# Redesigning an antibody Fv against a phage tail assembly protein

Our target is a phage tail assembly protein: MAQVYKLKKPITFEGKEVSELTLDFESLTGQDLITAERQYVRSVPGNEMANLKELMKEMQVYIAALAAKCPPELILSLGLKDAAEVTRLVQVFILGDE

Our starting binder, numbered sequentially along each chain, is: VH: EVKLLESGPGLVQPSQTLSLTCTVSGFSFKYYGFSWVRQPPGKGLEWIAAINRRGYKRYNSALKSRLSINRDTSKSQVFLKMNSLQTEDTAIYFCTRESIFYGRDYWGPGTMVTVSS VL: DIQMTQSPPSLSASLGDKVTITCQASQDIDKFLAWYQQKPGKAPRQLIRYASQLELGTPSRFSGSGSGRDFSFSISNVASEDIASYYCLQDYSRDTFGAGTKLEIK

Predicted structure:
Amino acid sequence: MAQVYKLKKPITFEGKEVSELTLDFESLTGQDLITAERQYVRSVPGNEMANLKELMKEMQVYIAALAAKCPPELILSLGLKDAAEVTRLVQVFILGDE
Amino acid sequence: EVKLLESGPGLVQPSQTLSLTCTVSGFSFKYYGFSWVRQPPGKGLEWIAAINRRGYKRYNSALKSRLSINRDTSKSQVFLKMNSLQTEDTAIYFCTRESIFYGRDYWGPGTMVTVSS
Amino acid sequence: DIQMTQSPPSLSASLGDKVTITCQASQDIDKFLAWYQQKPGKAPRQLIRYASQLELGTPSRFSGSGSGRDFSFSISNVASEDIASYYCLQDYSRDTFGAGTKLEIK
Repeated sequence: MAQVYKLKKPITFEGKEVSELTLDFESLTGQDLITAERQYVRSVPGNEMANLKELMKEMQVYIAALAAKCPPELILSLGLKDAAEVTRLVQVFILGDE
Repeated sequence: EVKLLESGPGLVQPSQTLSLTCTVSGFSFKYYGFSWVRQPPGKGLEWIAAINRRGYKRYNSALKSRLSINRDTSKSQVFLKMNSLQTEDTAIYFCTRESIFYGRDYWGPGTMVTVSS
Repeated sequence: DIQMTQSPPSLSASLGDKVTITCQASQDIDKFLAWYQQKPGKAPRQLIRYASQLELGTPSRFSGSGSGRDFSFSISNVASEDIASYYCLQDYSRDTFGAGTKLEIK
């Protein structure tokens, strides 16, 4: 169901220490995907033309944030290895590769 | 704690250029967007301009020809310039932070700008 | 160039009433609409995002609904601390505020 990802490098986000994320991908719906895509399209001119938007790292950040019930800015502030792993988990879930 | 604080000249004359600065702290500046919103005395809110976390700029179409929004990530500051001021530009000018999912979640207290000869 | 038509421009209510404010968009904006409260002399405060999702700290007597072009905001059991102006904001494209609604308690 939900999976706990422990950060390799804990962070402080807006005064709160963050050492792990609880990622509940199974709770997400098609509406969540549409919501994430709308924010993706809005963030950079030309994003509306991107093929396979759900494979783009920015979209994967948004989906991770929805699964973790946290701001996308928290995911963006993770150390590189943690951000890469969290977005990889999104990609694996979307493609059905468990 | 997230903080935003506007600063500006207070009183300016018509035809001059307005320069406003929003200084922020308590969060990672580079991951957020920012907007300027103004409110003439006794009237409603008017969105003016925004700059997103990647530096893309958007302007109120009626004001676009007179506006410039910029930022300096190293100083955690957002700037607004408005040329050719008129008395109708008299307003409180607010700076606000834009979160990707949560909108304008934090606002400054605003700074009053009066355009008068 | 999305226009937001907000009504009514003002409301008078008694304590405990339910009041409703509406906003209509000039085009489909999905659910990209927020509701703001502004008390006199203060910066606006976002109460609701995505048409119906309450922000943290927003009392449950506030509610929002709608999608597409037609949106509603309601306060049930109006209290004296609800005296404020209320604004809708579309953030679908180049943010646009409604004209606002001033709530007074009689």

Every structure and binding effect here is computed, not measured.

## VH Tyr31 to Phe, Arg53 to Lys, Arg97 to Ile and Phe101 to Tyr

With these replacements, the binder is predicted to bind far less readily than the start, which remains our incumbent. In that design, VH Arg53 and Arg97 form salt bridges with target Glu58 and Glu14, respectively. Isoleucine cannot make such a bridge, but this candidate has no reliable pose, so we cannot locate the damage.

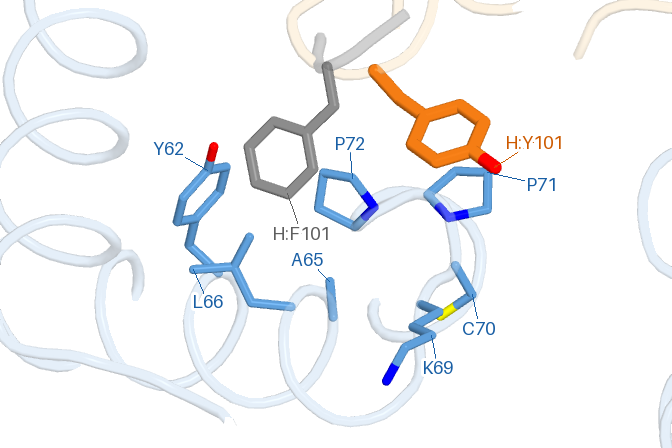
VH Phe101 to Tyr near target Tyr62, Leu66 and Pro72, with the old side chain gray, the new one orange and target residues blue. In every panel, a dashed line is a polar contact in that particular model; a bond that most other predictions lack is treated as absent in the text.

## VH Asn52 to Gln, Tyr56 to Trp and Ser99 to Arg

Should we make these replacements, recognition is expected to deteriorate sharply. VH Asn52 hydrogen-bonds to the backbone of target Ser43, and VH Ser99 to target Glu73. Their longer successors lose both bonds, perhaps by overshooting their partners. VH Trp56 still rests on target Pro45, while VH Tyr102 shifts from target Pro71 to Gln39.

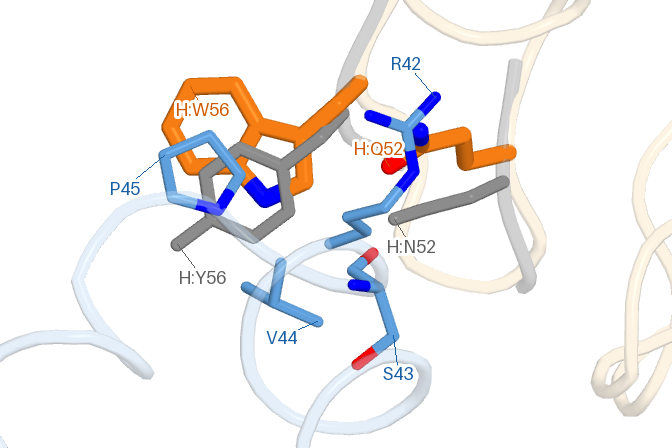
VH Asn52 to Gln and Tyr56 to Trp beside target Arg42, Ser43, Val44 and Pro45.

## VH Tyr31 to Phe and Arg54 to His

Per the model, this pair probably enhances recognition, and it becomes the incumbent. VH Phe31 gives up a hydrogen bond to the target's Leu76 backbone but still covers Glu73, Leu76 and Ser77. VH His54 loses the salt bridge to target Glu58 and lies against Ser43 as well as Val44. Ring packing may matter more here than those polar links, though we cannot separate the two replacements.

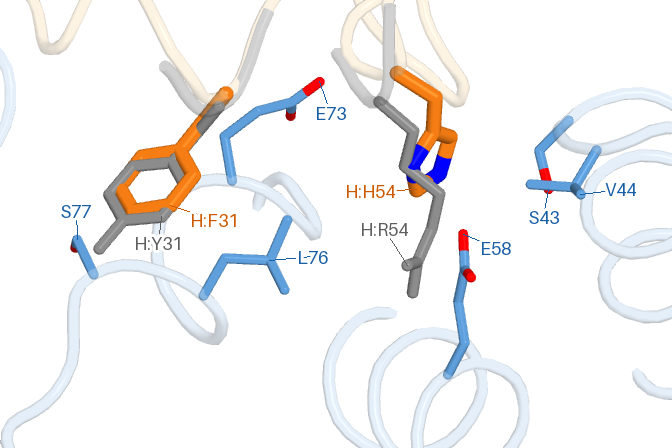
VH Tyr31 to Phe and Arg54 to His with target Ser43, Val44, Glu58, Glu73, Leu76 and Ser77.

## VH Tyr102 to Arg; VL Tyr50 to Asp

Compared with the incumbent, this candidate gives roughly equivalent predicted binding, and it is not kept. VH Arg102 only grazes target Pro71, where tyrosine packs, and VL Asp50 drops a hydrogen bond to target Gln31. VH Ser99 also releases target Glu73. A new bond from the VL Asp91 backbone to target Arg38 may compensate, or the lost contacts may contribute little.

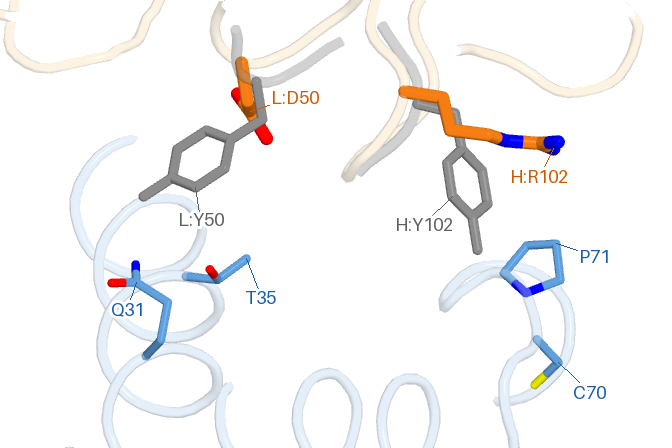
VH Tyr102 to Arg and VL Tyr50 to Asp with target Gln31, Thr35, Cys70 and Pro71.

## VH Ile100 to Tyr and Phe101 to Val

This candidate's modelled interaction loses much strength against the incumbent. VH Phe101 spans target Gln39, Tyr62, Leu66 and Pro72, a largely nonpolar patch, whereas valine reaches only Pro72. VH Tyr100 leaves target Pro72 and Glu73, its backbone bonding to Gln39 instead. A ring at the neighbouring position apparently cannot stand in for the one removed.

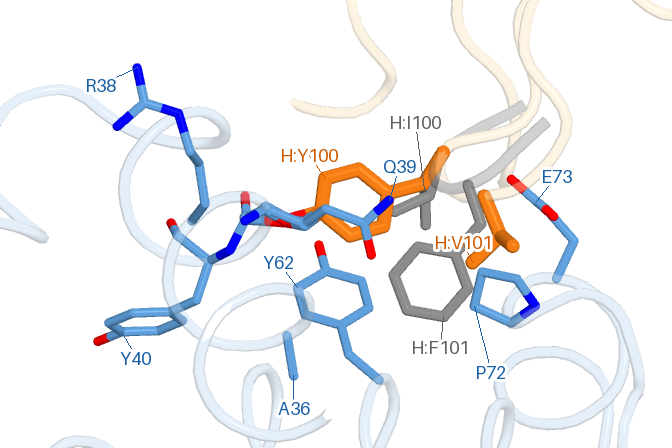
VH Ile100 to Tyr and Phe101 to Val among target Gln39, Tyr62, Pro72 and Glu73.

## VH Phe27 to Tyr, Phe31 to Asn and Ile100 to Tyr; VL Tyr92 to Val

Carrying these four, the binder engages the target far less readily in the prediction. VH Tyr100 again gives up packing against target Pro72 and Glu73, VH Asn31 covers less than phenylalanine, and VL Val92 abandons target Arg38. VH Tyr27 settles on target Glu14, and VH Asn31 and Ser28 hydrogen-bond to target Ser77, but these gains seem too small to repay the lost packing.

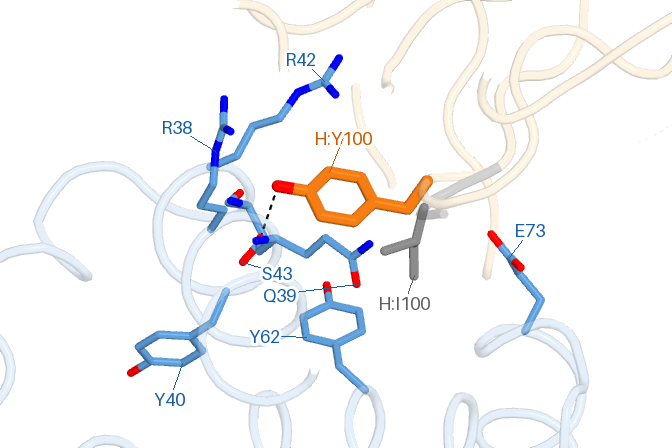
VH Ile100 to Tyr near target Gln39, Ser43, Tyr62 and Glu73.

## VH Phe27 to Asn, Ser99 to Arg and Ile100 to Val

Should these go in, predicted recognition will fall steeply. VH Arg99 trades serine's hydrogen bond with target Glu73 for a salt bridge with Glu14. Meanwhile VH Val2, Tyr32 and position 27 all lose touch with that same Glu14, and VH Val100 misses target Pro72. The new bridge may come at the expense of existing contacts.

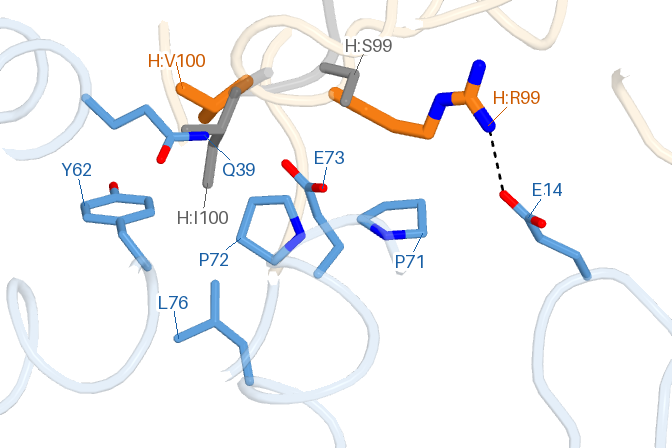
VH Ile100 to Val and Ser99 to Arg with target Glu14, Gln39, Tyr62 and Glu73.

## VH Arg58 to Phe, Arg97 to Tyr and Phe101 to Trp; VL Phe32 to Leu

According to the model, this set probably impairs recognition severely. VH Trp101 retains phenylalanine's partners, and VH Phe58 removes a positive charge near target Arg42, so neither looks obviously harmful. The likelier costs are VH Tyr97, which forfeits the salt bridge to target Glu14, and VL Leu32, which loses the packing against target Arg38.

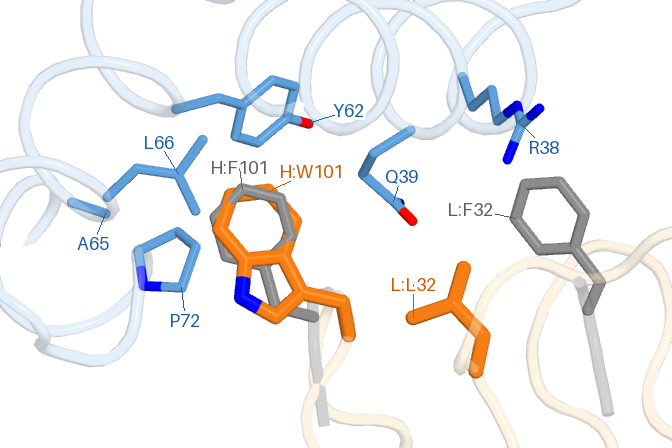
VH Phe101 to Trp and VL Phe32 to Leu with target Arg38, Gln39, Tyr62, Leu66 and Pro72.

## VH Phe31 to Lys and Ile100 to Lys

Set against the incumbent, the two lysines produce much looser computed binding. VH Lys31 loses the ring's contact with target Glu73. VH Lys100 also stops packing there, though it keeps its backbone bond and adds hydrogen bonds to target Gln39. The contacts hardly explain so large a drop. Partly burying two charges without salt bridges is one possible cost.

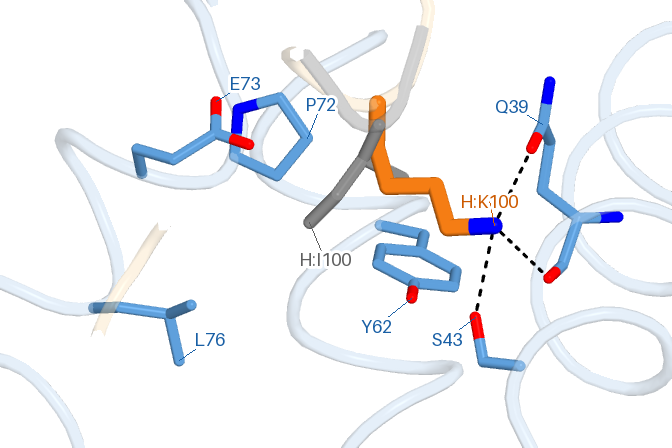
VH Ile100 to Lys among target Gln39, Tyr62, Pro72 and Glu73.

## VH Arg97 to His; VL Tyr92 to Asp

The interaction predicted for this variant is far weaker than the incumbent's. VH His97 loses the salt bridge to target Glu14, which picks up a hydrogen bond from VH Tyr106. VL Asp92 forms a salt bridge with target Arg38 but sacrifices the ring's packing. A charge pair gained in one place need not repay one lost elsewhere.

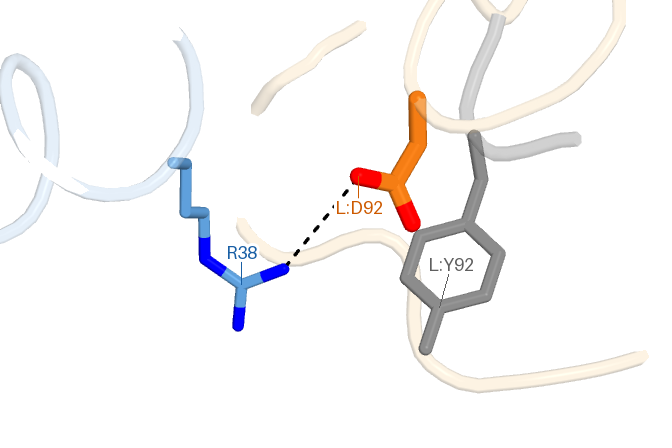
VL Tyr92 to Asp beside target Arg38.

## VH Tyr32 to Trp and Phe101 to Tyr; VL Phe32 to Tyr and Asp91 to Ser

So altered, the binder is expected to bind about as before, and the incumbent stays. VH Tyr101 keeps phenylalanine's patch and adds a hydrogen bond to the target's Tyr62 backbone. VH Trp32 exchanges a bond to target Glu14 for packing against Phe13. VL Tyr32 still meets target Arg38, and the backbone bond from VL position 91 moves there from target Arg42. Swapping ring for ring plausibly preserves the fit.

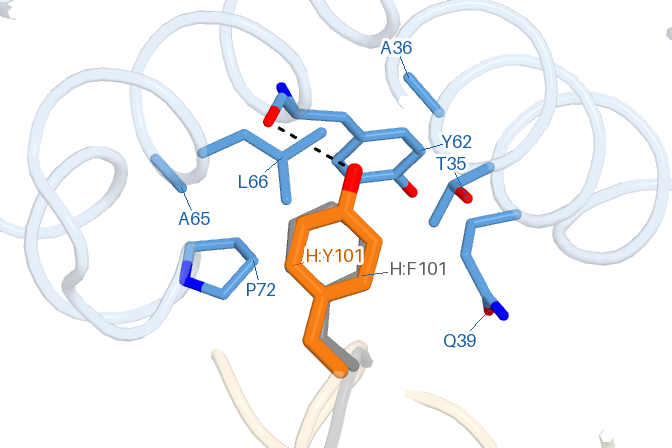
VH Phe101 to Tyr among target Thr35, Gln39, Tyr62, Leu66 and Pro72.

## VH Gly33 to Glu, Gly55 to Asp and Arg58 to Tyr; VL Glu55 to Asp

Should we introduce these four, recognition is predicted to improve, giving us a new incumbent. None of the new acids steadily touches the target, and VH Tyr58 only brushes it. But a positive charge beside target Arg42 is gone, and VH Glu98 now forms a salt bridge with that arginine. VH Phe101 also extends to target Thr35 and Ala36. Better charge complementarity is a reasonable inference for the whole set.

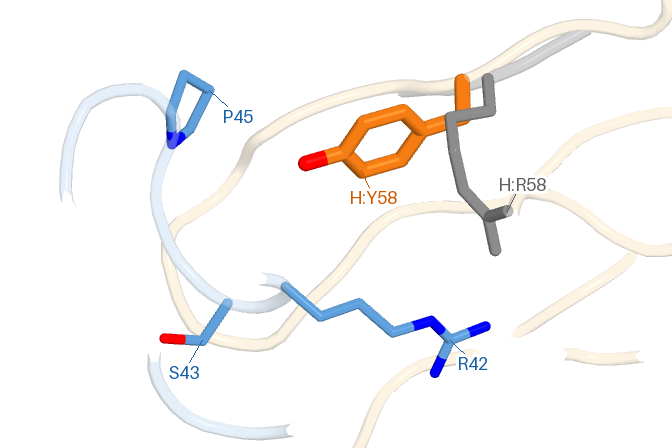
VH Arg58 to Tyr near target Arg42, Ser43 and Pro45.

## VH Arg97 to Tyr and Tyr102 to Gly

The model suggests this pair probably harms recognition greatly. Once more the salt bridge from VH Arg97 to target Glu14 disappears, and glycine has no side chain to lay against target Cys70 and Pro71. VH Ser99 loses its bond to target Glu73 too. Removing two supports together may loosen the CDR-H3 loop.

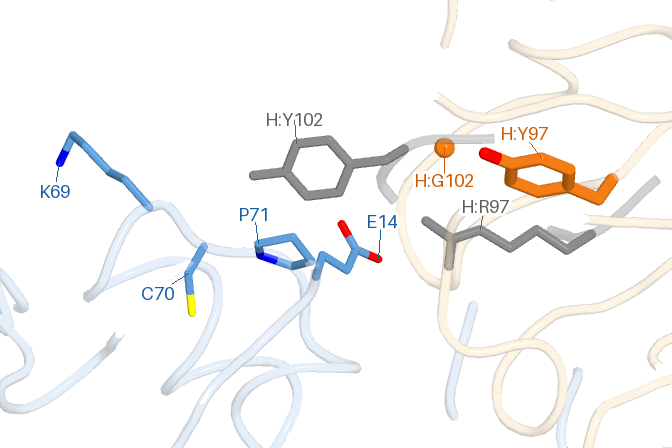
VH Tyr102 to Gly and Arg97 to Tyr with target Glu14, Cys70 and Pro71.

## VH Ser99 to Ala and Ile100 to Gly; VL Asp91 to His

Relative to the incumbent, these replacements produce tighter modelled binding, and they carry forward. VH Ala99 loses the hydrogen bond to target Glu73, and VH Gly100 sheds isoleucine's packing, keeping just its backbone bond to that glutamate. In return, target Arg42 gains a bond from the VL His91 backbone and a salt bridge from VH Glu33, while VL Asp30 hydrogen-bonds to target Gln31 and Thr35. Perhaps a slimmer loop lets both chains seat better, though no replacement is tested alone.

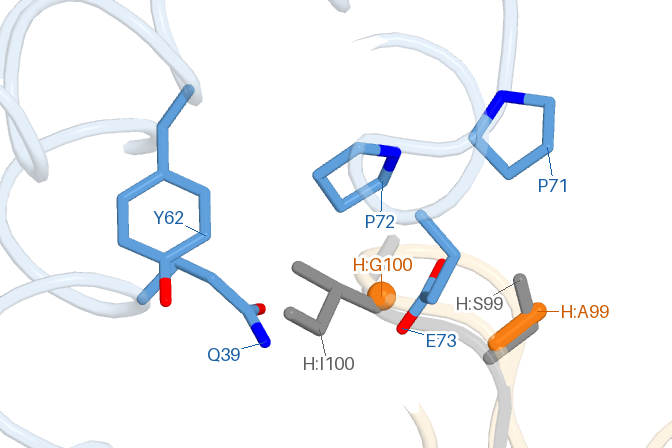
VH Ile100 to Gly and Ser99 to Ala near target Gln39, Tyr62, Pro72 and Glu73.

## VH Tyr32 to Leu, Arg97 to Pro and Tyr102 to Gln; VL Tyr92 to Val

This variant's computed interaction falls far short of the incumbent's strength. Target Glu14 loses its hydrogen bond from VH Tyr32 and its salt bridge from VH Arg97. VH Gln102 merely skims target Cys70 and Pro71, as VL Val92 does target Arg38 and Arg42. The backbone bond from VH Gly100 to target Glu73 also goes, possibly because proline reshapes the loop.

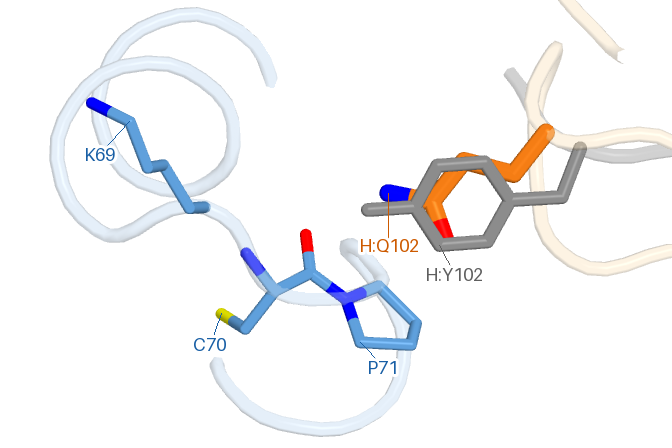
VH Tyr102 to Gln beside target Lys69, Cys70 and Pro71.

## The replacements carried forward

The best design combines VH Tyr31 to Phe, Gly33 to Glu, Arg54 to His, Gly55 to Asp, Arg58 to Tyr, Ser99 to Ala and Ile100 to Gly with VL Glu55 to Asp and Asp91 to His. It is predicted to bind far better than the start, through a confidently modelled interface.

Its sequence is: VH: EVKLLESGPGLVQPSQTLSLTCTVSGFSFKFYEFSWVRQPPGKGLEWIAAINRHDYKYYNSALKSRLSINRDTSKSQVFLKMNSLQTEDTAIYFCTREAGFYGRDYWGPGTMVTVSS VL: DIQMTQSPPSLSASLGDKVTITCQASQDIDKFLAWYQQKPGKAPRQLIRYASQLDLGTPSRFSGSGSGRDFSFSISNVASEDIASYYCLQHYSRDTFGAGTKLEIK

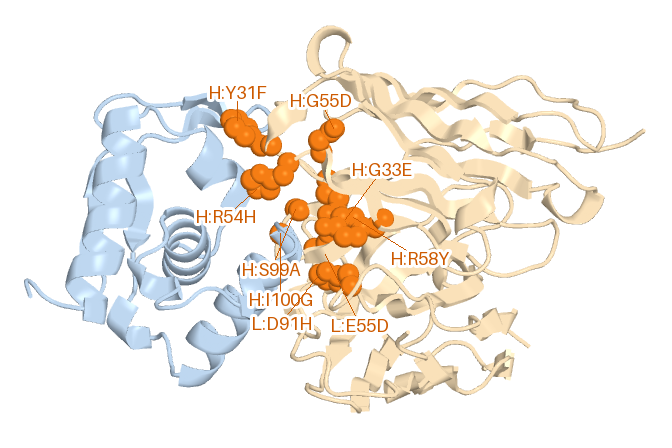
The whole final complex, with the target pale blue, the binder pale orange and side chains that differ from the start as orange spheres.

So what does this target want? The predictions favor matching its charges locally. VH Arg97 pairs with target Glu14, and VH Arg53 with target Glu58. Every candidate replacing VH Arg97 fares far worse, although each carries other changes. Around target Arg42, the preference is for acids, VH Glu33 and Glu98, with an uncharged residue at VH position 58.

They also favor aromatic packing. VH position 101 covers the patch around target Tyr62, Leu66 and Pro72 with phenylalanine, and tyrosine is tolerated in one combination. VH Phe31 lies on target Leu76 and Ser77, VH His54 and Tyr56 line target Ser43 to Pro45, and VL Phe32 and Tyr92 meet target Arg38. At VH positions 99 and 100, alanine and glycine do well alongside VL His91, with the backbone bond to target Glu73 preserved.

Finally, judging only from combined replacements, the predictions favor avoiding arginine at VH position 99, tyrosine or lysine at VH position 100, and the loss of the ring at VH positions 31 and 101 or VL positions 32 and 92.